User: The target is a membrane protein from Nitrobacteraceae.

Target sequence: MALFTVQPTELDRRVAQTIARHTNAALENVTETLTWGADEHVLFAAAVAWWLHSRRRDPPQRRYGDHILATTIVSTVLPHVLKKLVNQERPDRETAIGHKNGIPVSGRRLDAFPSGHAVHIGALASAASLLPGGQRRIAWALSGLLVTTRVVLLAHWVSDVAAGLAIGAITERLLRPFTLRPPSRPPRVRRRSPRRKEKITF

Starting nanobody, numbered sequentially: QVQLQESGGGLVQAGGSLRLSCAASGSLSSDDTMGWYRQAPGKEREFVAAIDSDGGADYADSVKGRFTISRDNAKNTVYLQMNSLKPEDTAVYYCAVSRDYPPYPDYWGQGTQVTVSS

Backbone model:
């Protein structure tokens, strides 16, 4: 089933150990609450809501809504496929010292790579680069906060999050020509040339 | 950096026609979308039309069938043929360029006034 086993890097281990030493129950509870904003079902519902809202907007905004929904669908499917191809143990199972008191065990033991939340967030953050400055800044701030929750909860290695963000951003970029382009120029209704009865000189 | 210069605005009576032009200079990519937006007094800027380098075009519902957008890639110039003009079309018309893909333009022109009298 899995084609590869991937080990965390030394930096991954250092970050996980540092988090494990410095976390506490209050931090874990806050982070568990915050990470719900990165849940794939929550993000999918938000994408559907955005898409529905966009139906009444001008064509560029409608296509952006289509793009967000398509990007979210692919970002949901792609990490599940990749997790079946790659074995990697999650930090909260072995490599973090002592599963810091109260840090919950997350996901399956061997499906750390890539971070599915990071794939979603990377895709949406990349899509947000097309938004006006205020909306873009808010989207990126939320993206940074939400992706950080995955590392703090020891659910994923930093490299899994980085890879997830890159995969998500690349996915979003590859989808742009299929979702965001204006439709092919429709032929105007061809009226007969006023001079088709005569020889035409150009 | 892209610079946009609109021309062709003016005063026209209802039912008339105008053709707007916008010349782009600077670094345009082959994937850039060019378009037109407009802003009437007291209103927000609204989308009018956009065209990509392959000729794919979109129109706002309020102008569909009356306005035609076209593009000369050799001159990096976009045109808006406005027919059957109504007083509601009175606005400042802005040329815009979106890098890669919409929904929001990256570069704007200075605007040209179009006034449609009754």
């Amino acid at each position: 089933m899995a084609l590869f086993t991937v080990q965390p890097t030394e930096l991954d281990r250092r970050v996980a150990q540092t988090i494990a030493r410095h976390t506490n129950a209050a931090l874990e509870n806050v982070t568990e609450t915050l990470t719900w904003g990165a849940d794939e079902h929550v993000l999918f519902a938000a994408a559907v809501a955005w898409w529905l809202h966009s139906r009444r907007r001008d064509p560029p905004q409608r296509r952006y809504g289509d793009h967000i929904l398509a990007t979210t669908i692919v970002s949901t499917v792609l990490p599940h496929v990749l997790k079946k191809l790659v074995n990697q143990e999650r930090p909260d199972r072995e490599t973090a010292i002592g599963h810091k008191n109260g840090i919950p065990v997350s996901g399956r033991r061997l499906d750390a790579f890539p971070s599915g939340h990071a794939v979603h967030i990377g895709a949406l953050a990349s899509a947000a680069s097309l938004l006006p400055g205020g909306q873009r800044r808010i989207a990126w701030a939320l993206s940074g906060l939400l992706v950080t929750t995955r590392v703090v909860l020891l659910a994923h290695w930093v490299s899994d999050v980085a890879a997830g963000l890159a995969i998500g951003a690349i996915t979003e970029r590859l989808l742009r020509p299929f979702t965001l382009r204006p439709p092919s120029r429709p032929p105007r209704v061809r009226r007969r040339s006023p001079r088709r009865k005569e020889k035409i000189t150009f | 950096q892209v610079q946009l210069q609109e021309s062709g605005g003016g005063l026209v009576q209802a039912g008339g026609s105008l053709r707007l032009s916008c010349a782009a200079s600077g670094s345009l990519s082959s994937d850039d979308t060019m378009g037109w937006y407009r802003q009437a007094p007291g209103k927000e800027r609204e989308f009018v039309a956009a065209i990509d380098s392959d000729g794919g075009a979109d129109y706002a519902d309020s102008v569909k069938g009356r306005f035609t957008i076209s593009r000369d890639n050799a001159k990096n110039t976009v045109y808006l043929q406005m027919n059957s003009l109504k007083p509601e079309d009175t606005a400042v018309y802005y040329c815009a360029v979106s890098r890669d893909y919409p929904p929001y333009p990256d570069y704007w022109g200075q605007g040209t006034q179009v006034t449609v009298s009754s």

Expert: All structures and binding effects here are predictions from modelled interfaces, not measurements.

User: What do Y101->N and P102->F in the binder's CDR3 do?

Expert: Predicted binding is reduced, so the starting design remains the reference. Y101 lies against target R176, P177, L180 and R181, while P102 only grazes the surface. Losing the broad aromatic ring may be costly, but the variant cannot be placed reliably and the two effects cannot be separated.

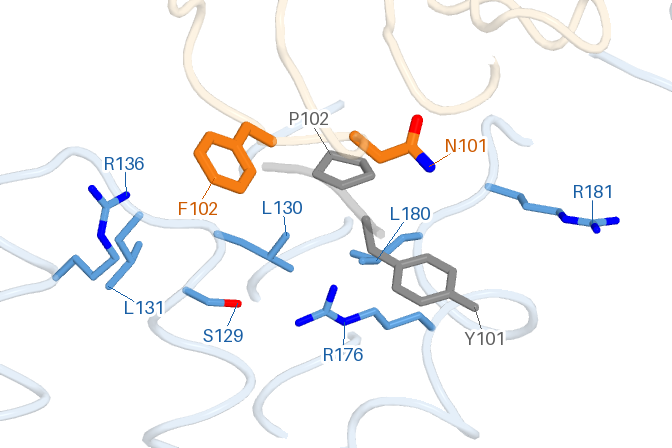
Y101->N and P102->F near target L130, R176, L180 and R181, with old side chains gray, new ones orange and target residues blue. The close-ups each come from a single predicted structure, whose polar contacts are dashed; the description keeps to bonds found in a majority of the models.

User: What about D31->T in CDR1, G56->N in CDR2, and S98->A and D100->Q in CDR3?

Expert: Computed binding goes up, and all four enter the reference. N56 rests on target P182, P183 and S184, which glycine only brushes, and Q100 gains a hydrogen bond to target R176. Binder positions 31 and 98 have no stable contact before or after. The new contacts may help, but no single substitution can take the credit.

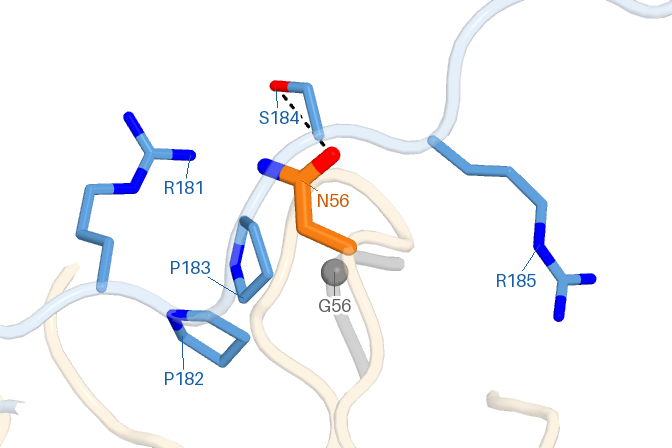
G56->N beside target P182, P183 and S184.

User: And D52->W in CDR2?

Expert: Predicted binding is essentially unchanged, so D52 stays. Tryptophan trades a salt bridge with target R181 for packing against it, and still meets target P182. The salt bridge may be dispensable, or the packing may compensate.

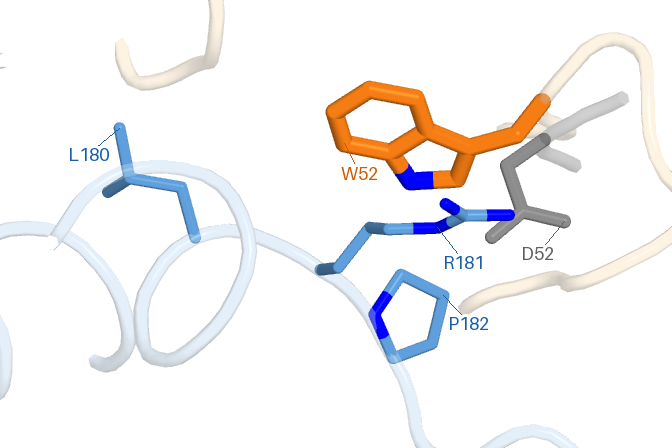
D52->W beside target R181 and P182.

User: What does S53->G in CDR2 do?

Expert: Computed binding holds about level, and the reference stands. Neither residue touches the target consistently, which may explain the tolerance.

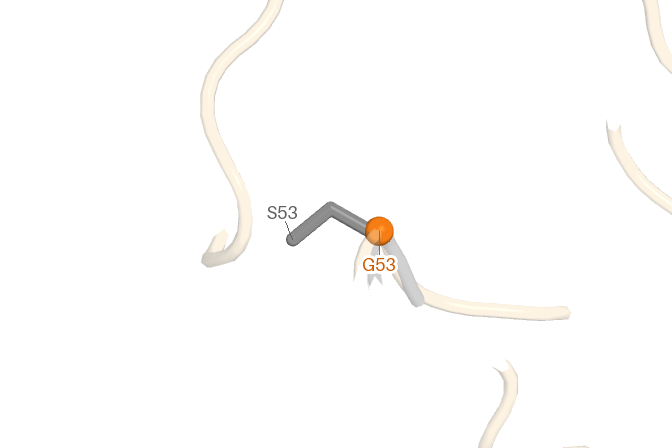
S53->G, with the old binder laid onto the new pose and no target residue close enough to draw.

User: How does the binder's D58->Y in CDR2 fare?

Expert: Predicted affinity decreases sharply, so aspartate is retained. It forms a salt bridge with target R63 and sits against target P59, P182 and P183. The variant has no dependable pose, but a bulky neutral ring would forfeit the charge pairing and might fit poorly among the prolines.

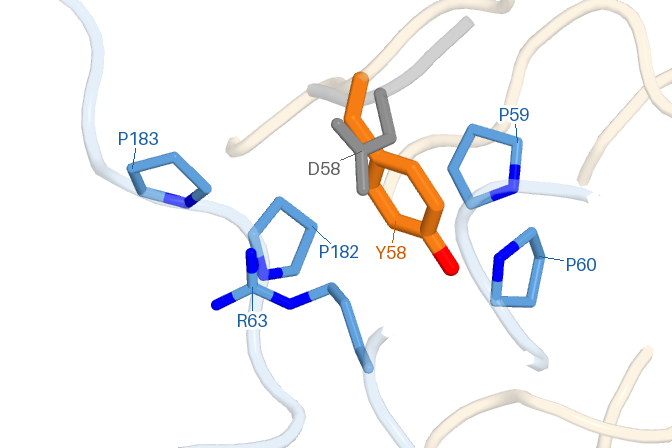
Binder D58->Y among target P59, R63, P182 and P183.

User: What if S53->G is paired with P102->S?

Expert: The pair is predicted to boost binding and joins the reference. Like proline, S102 touches target L130, but it also hydrogen-bonds to that residue's backbone. Since S53->G alone makes little difference, serine is the likely contributor, supplying a donor that proline lacks.

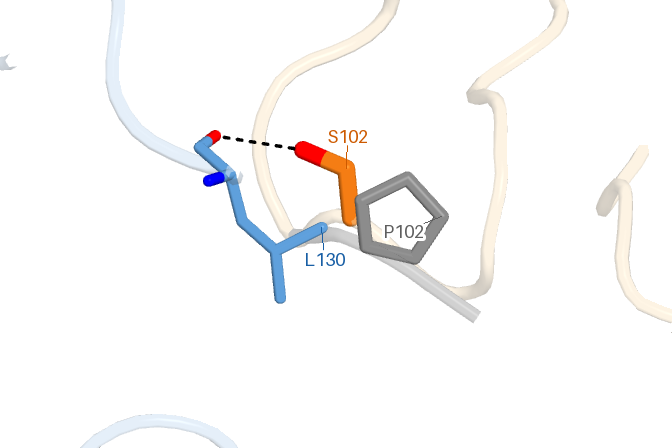
P102->S beside target L130.

User: What happens with D52->E, G55->E and N56->V in CDR2, plus Y104->L in CDR3?

Expert: Predicted affinity stays about the same, and none is kept. E52 loses the salt bridge to target R181, E55 only skims target R185, and V56 still meets target P182. L104 contacts target Q61 and P132, where tyrosine covers L131 and P132. Binder Y101 gains packing against target L130, R176 and P177, so gains and losses may cancel.

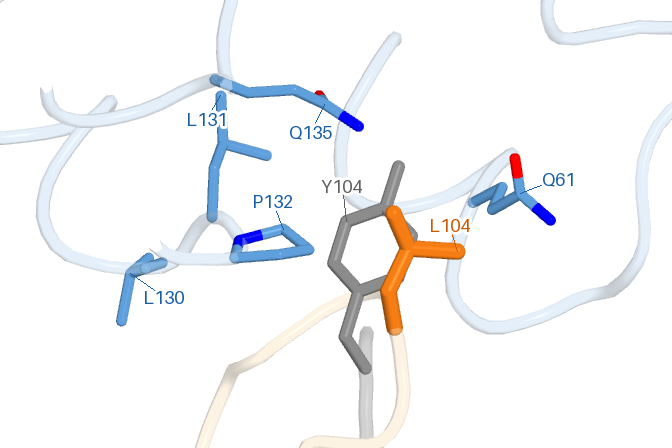
Y104->L near target Q61, L131 and P132.

User: And N56->L, Y101->Q, S102->D and P103->N together?

Expert: Computed binding goes down steeply, leaving the reference in place. There, Y101 lies along target L180, R181 and P182, S102 bonds to target L130, and P103 nestles against target P60, Q61 and Y64. Replacing both CDR3 rings with polar amides plausibly removes packing and loosens the loop, but without a trustworthy pose the cause is uncertain.

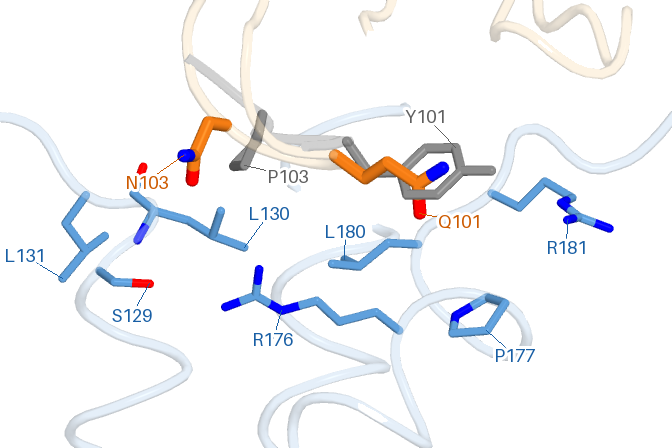
Y101->Q and P103->N laid onto the earlier design's pose, near target L130, L180 and R181.

User: What about N56->R?

Expert: Predicted binding hardly moves, so N56 stays. Arginine keeps the contacts with target R181 and P182 and reaches S184, but brings a positive charge close to R181. Extra packing may offset the repulsion, or this position may simply matter little.

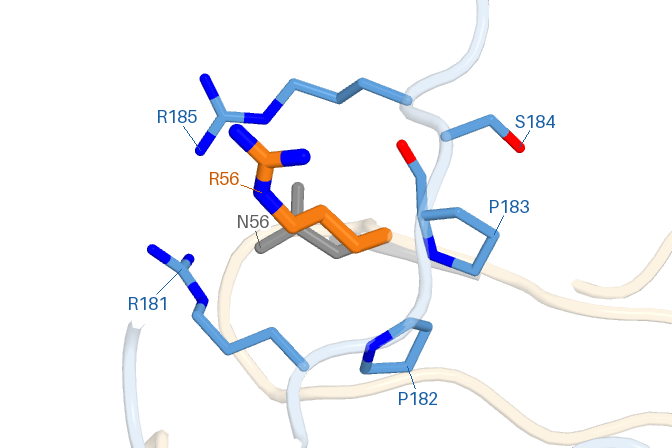
N56->R beside target R181, P182 and S184.

User: How does the binder respond to A57->G, D58->N, Y101->T and Y104->W?

Expert: Predicted binding is greatly reduced, and the set is dropped. In the reference, A57 in CDR2 shares a backbone hydrogen bond with target S184, and Y104 covers target L131 and P132. The variant's placement is unreliable. Neutralizing the partner of target R63 and removing the Y101 ring are plausible causes, though neither is isolated here.

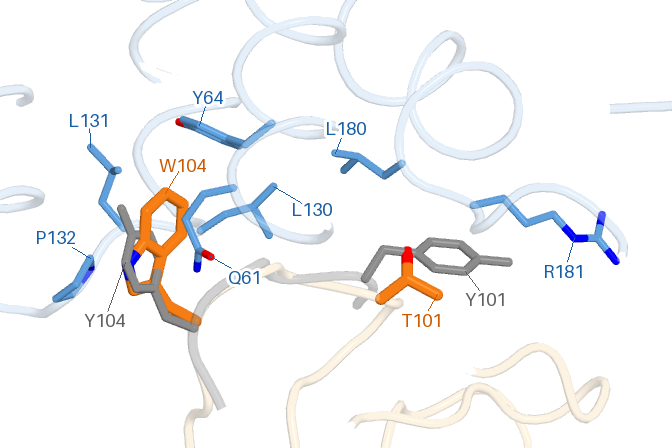
Y104->W and Y101->T near target L131, P132, L180 and R181.

User: What do N56->G and S102->F do?

Expert: They are predicted to diminish binding and are not adopted. Glycine gives up the packing against target R181 and P182. F102 still touches target L130, but the hydrogen bond to its backbone is gone. Either loss could contribute.

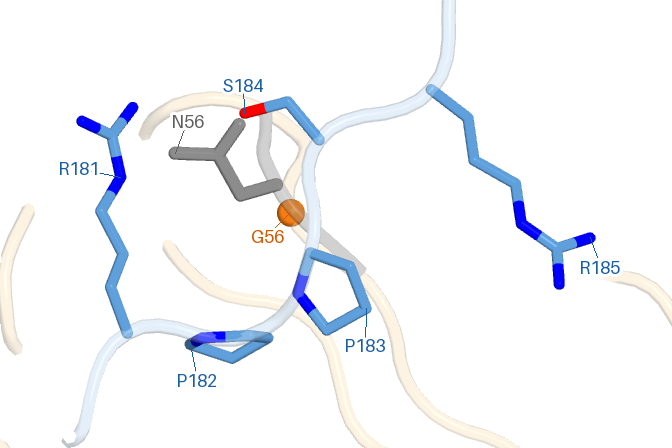
N56->G near target R181, P182 and P183.

User: And S102->F alone?

Expert: Predicted affinity decreases, so S102 remains. Phenylalanine loses the bond to target L130 and finds no lasting contact here, while binder P103 loses its packing against target Q61. This substitution could account for the previous trial too, and suggests that a small hydrogen-bonding side chain suits the site better than hydrophobic bulk.

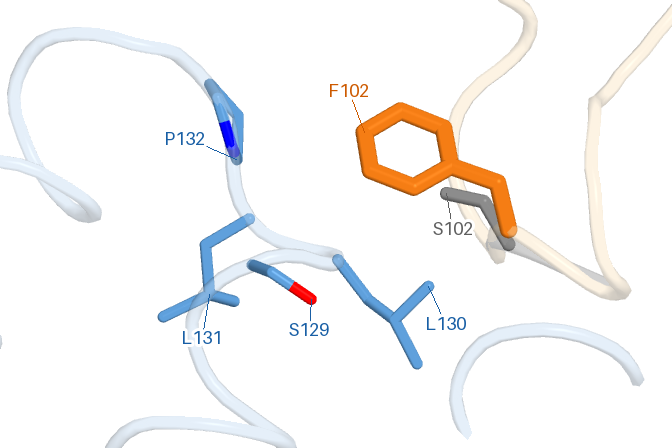
S102->F near target S129, L130 and L131.

User: What about reverting with N56->G and Q100->D?

Expert: Computed binding is about unchanged, and the reference keeps N56 and Q100. Their packing against target R181 and P182 and hydrogen bond to target R176 give way to glancing contacts. Those interactions therefore seem dispensable here, which cautions against crediting them for the earlier gain.

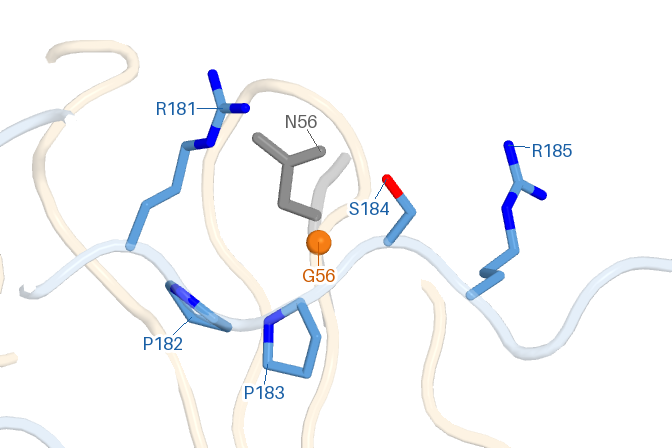
N56->G alongside target residues R181 to R185.

User: What does R99->P in CDR3 do?

Expert: Predicted binding is improved, making this the new reference. Arginine only brushes target L130 and proline has no regular contact, so the effect looks indirect. Binder Y101 moves from target R181 and P182 onto L130, R176 and P177, while binder Q100 loses its hydrogen bond. Proline may stabilize a favorable loop shape, though the contacts alone do not establish this.

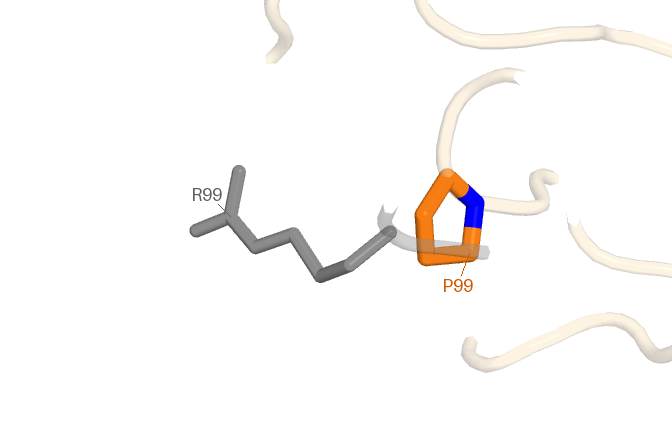
R99->P, with no target residue close enough to draw.

User: How about N56->G, Y101->D, S102->F and P103->L?

Expert: Computed binding goes down by a large margin, and none is carried forward. The pose shifts, and of tyrosine's target partners D101 keeps only L180. F102 loses the hydrogen bond to target L130. L103 still meets target P60, Q61 and Y64, but loses the L130 contact and the backbone bond to Q61. A new backbone bond between G56 and target S184 apparently cannot make up for the disrupted CDR3.

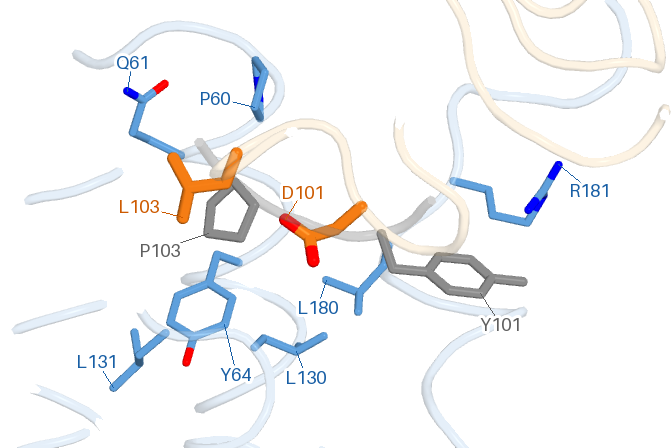
P103->L and Y101->D near target P60, Q61, Y64, L130 and L180.

User: And Y101->G alone?

Expert: It is predicted to diminish binding, so Y101 stays. Tyrosine spans target L130, R176, P177 and L180, whereas glycine scarcely reaches L180. The binder shifts and its D52 regains the salt bridge to target R181, seemingly too little to replace the ring. Added loop flexibility may also contribute.

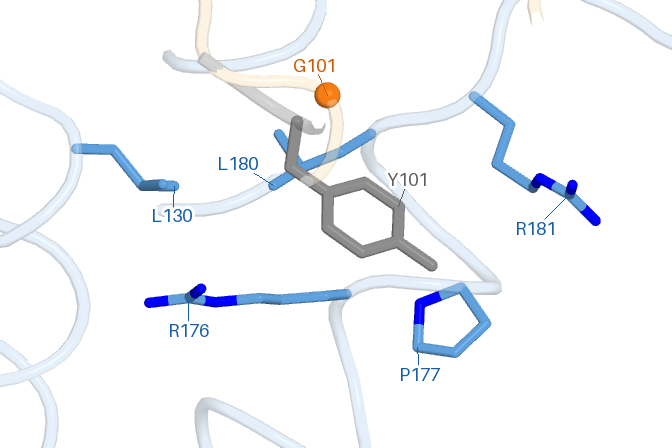
Y101->G near target L130, R176, P177 and L180.

User: Which design is best overall, and what does this target want?

Expert: The best is the reference established by R99->P: QVQLQESGGGLVQAGGSLRLSCAASGSLSSTDTMGWYRQAPGKEREFVAAIDGDGNADYADSVKGRFTISRDNAKNTVYLQMNSLKPEDTAVYYCAVAPQYSPYPDYWGQGTQVTVSS

It carries D31->T, S53->G, G56->N, S98->A, R99->P, D100->Q and P102->S. Its predicted binding is greatly improved over the start, and its interface is modelled with confidence.

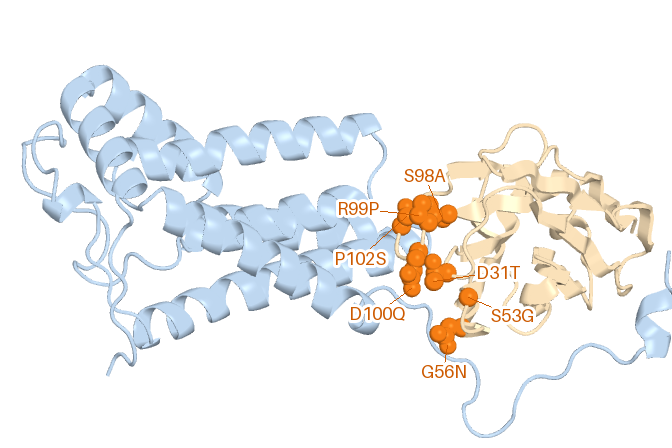
The final complex, with the target pale blue, the binder pale orange and side chains that differ from the start as orange spheres.

The predictions favor an interface carried by binder D58 and CDR3 positions 101 to 104. They favor a short acidic side chain at 58 to pair with target R63, tyrosine at 101 to cover target L130, R176, P177 and L180, and a small donor at 102 for the backbone of target L130. Proline at 99 appears to support that loop indirectly.

Binder P103 fits against target P60, Q61, Y64 and L130, and binder Y104 against Q61, L131 and P132, though neither is varied alone and leucine at 104 is tolerated in combination. Framework F47 rests on the target's D58, P59 and P60 and is untested. Binder positions 52 and 56 accept varied side chains.

The predictions argue against a bulky neutral replacement for binder D58, removal of the ring at 101, and phenylalanine at 102.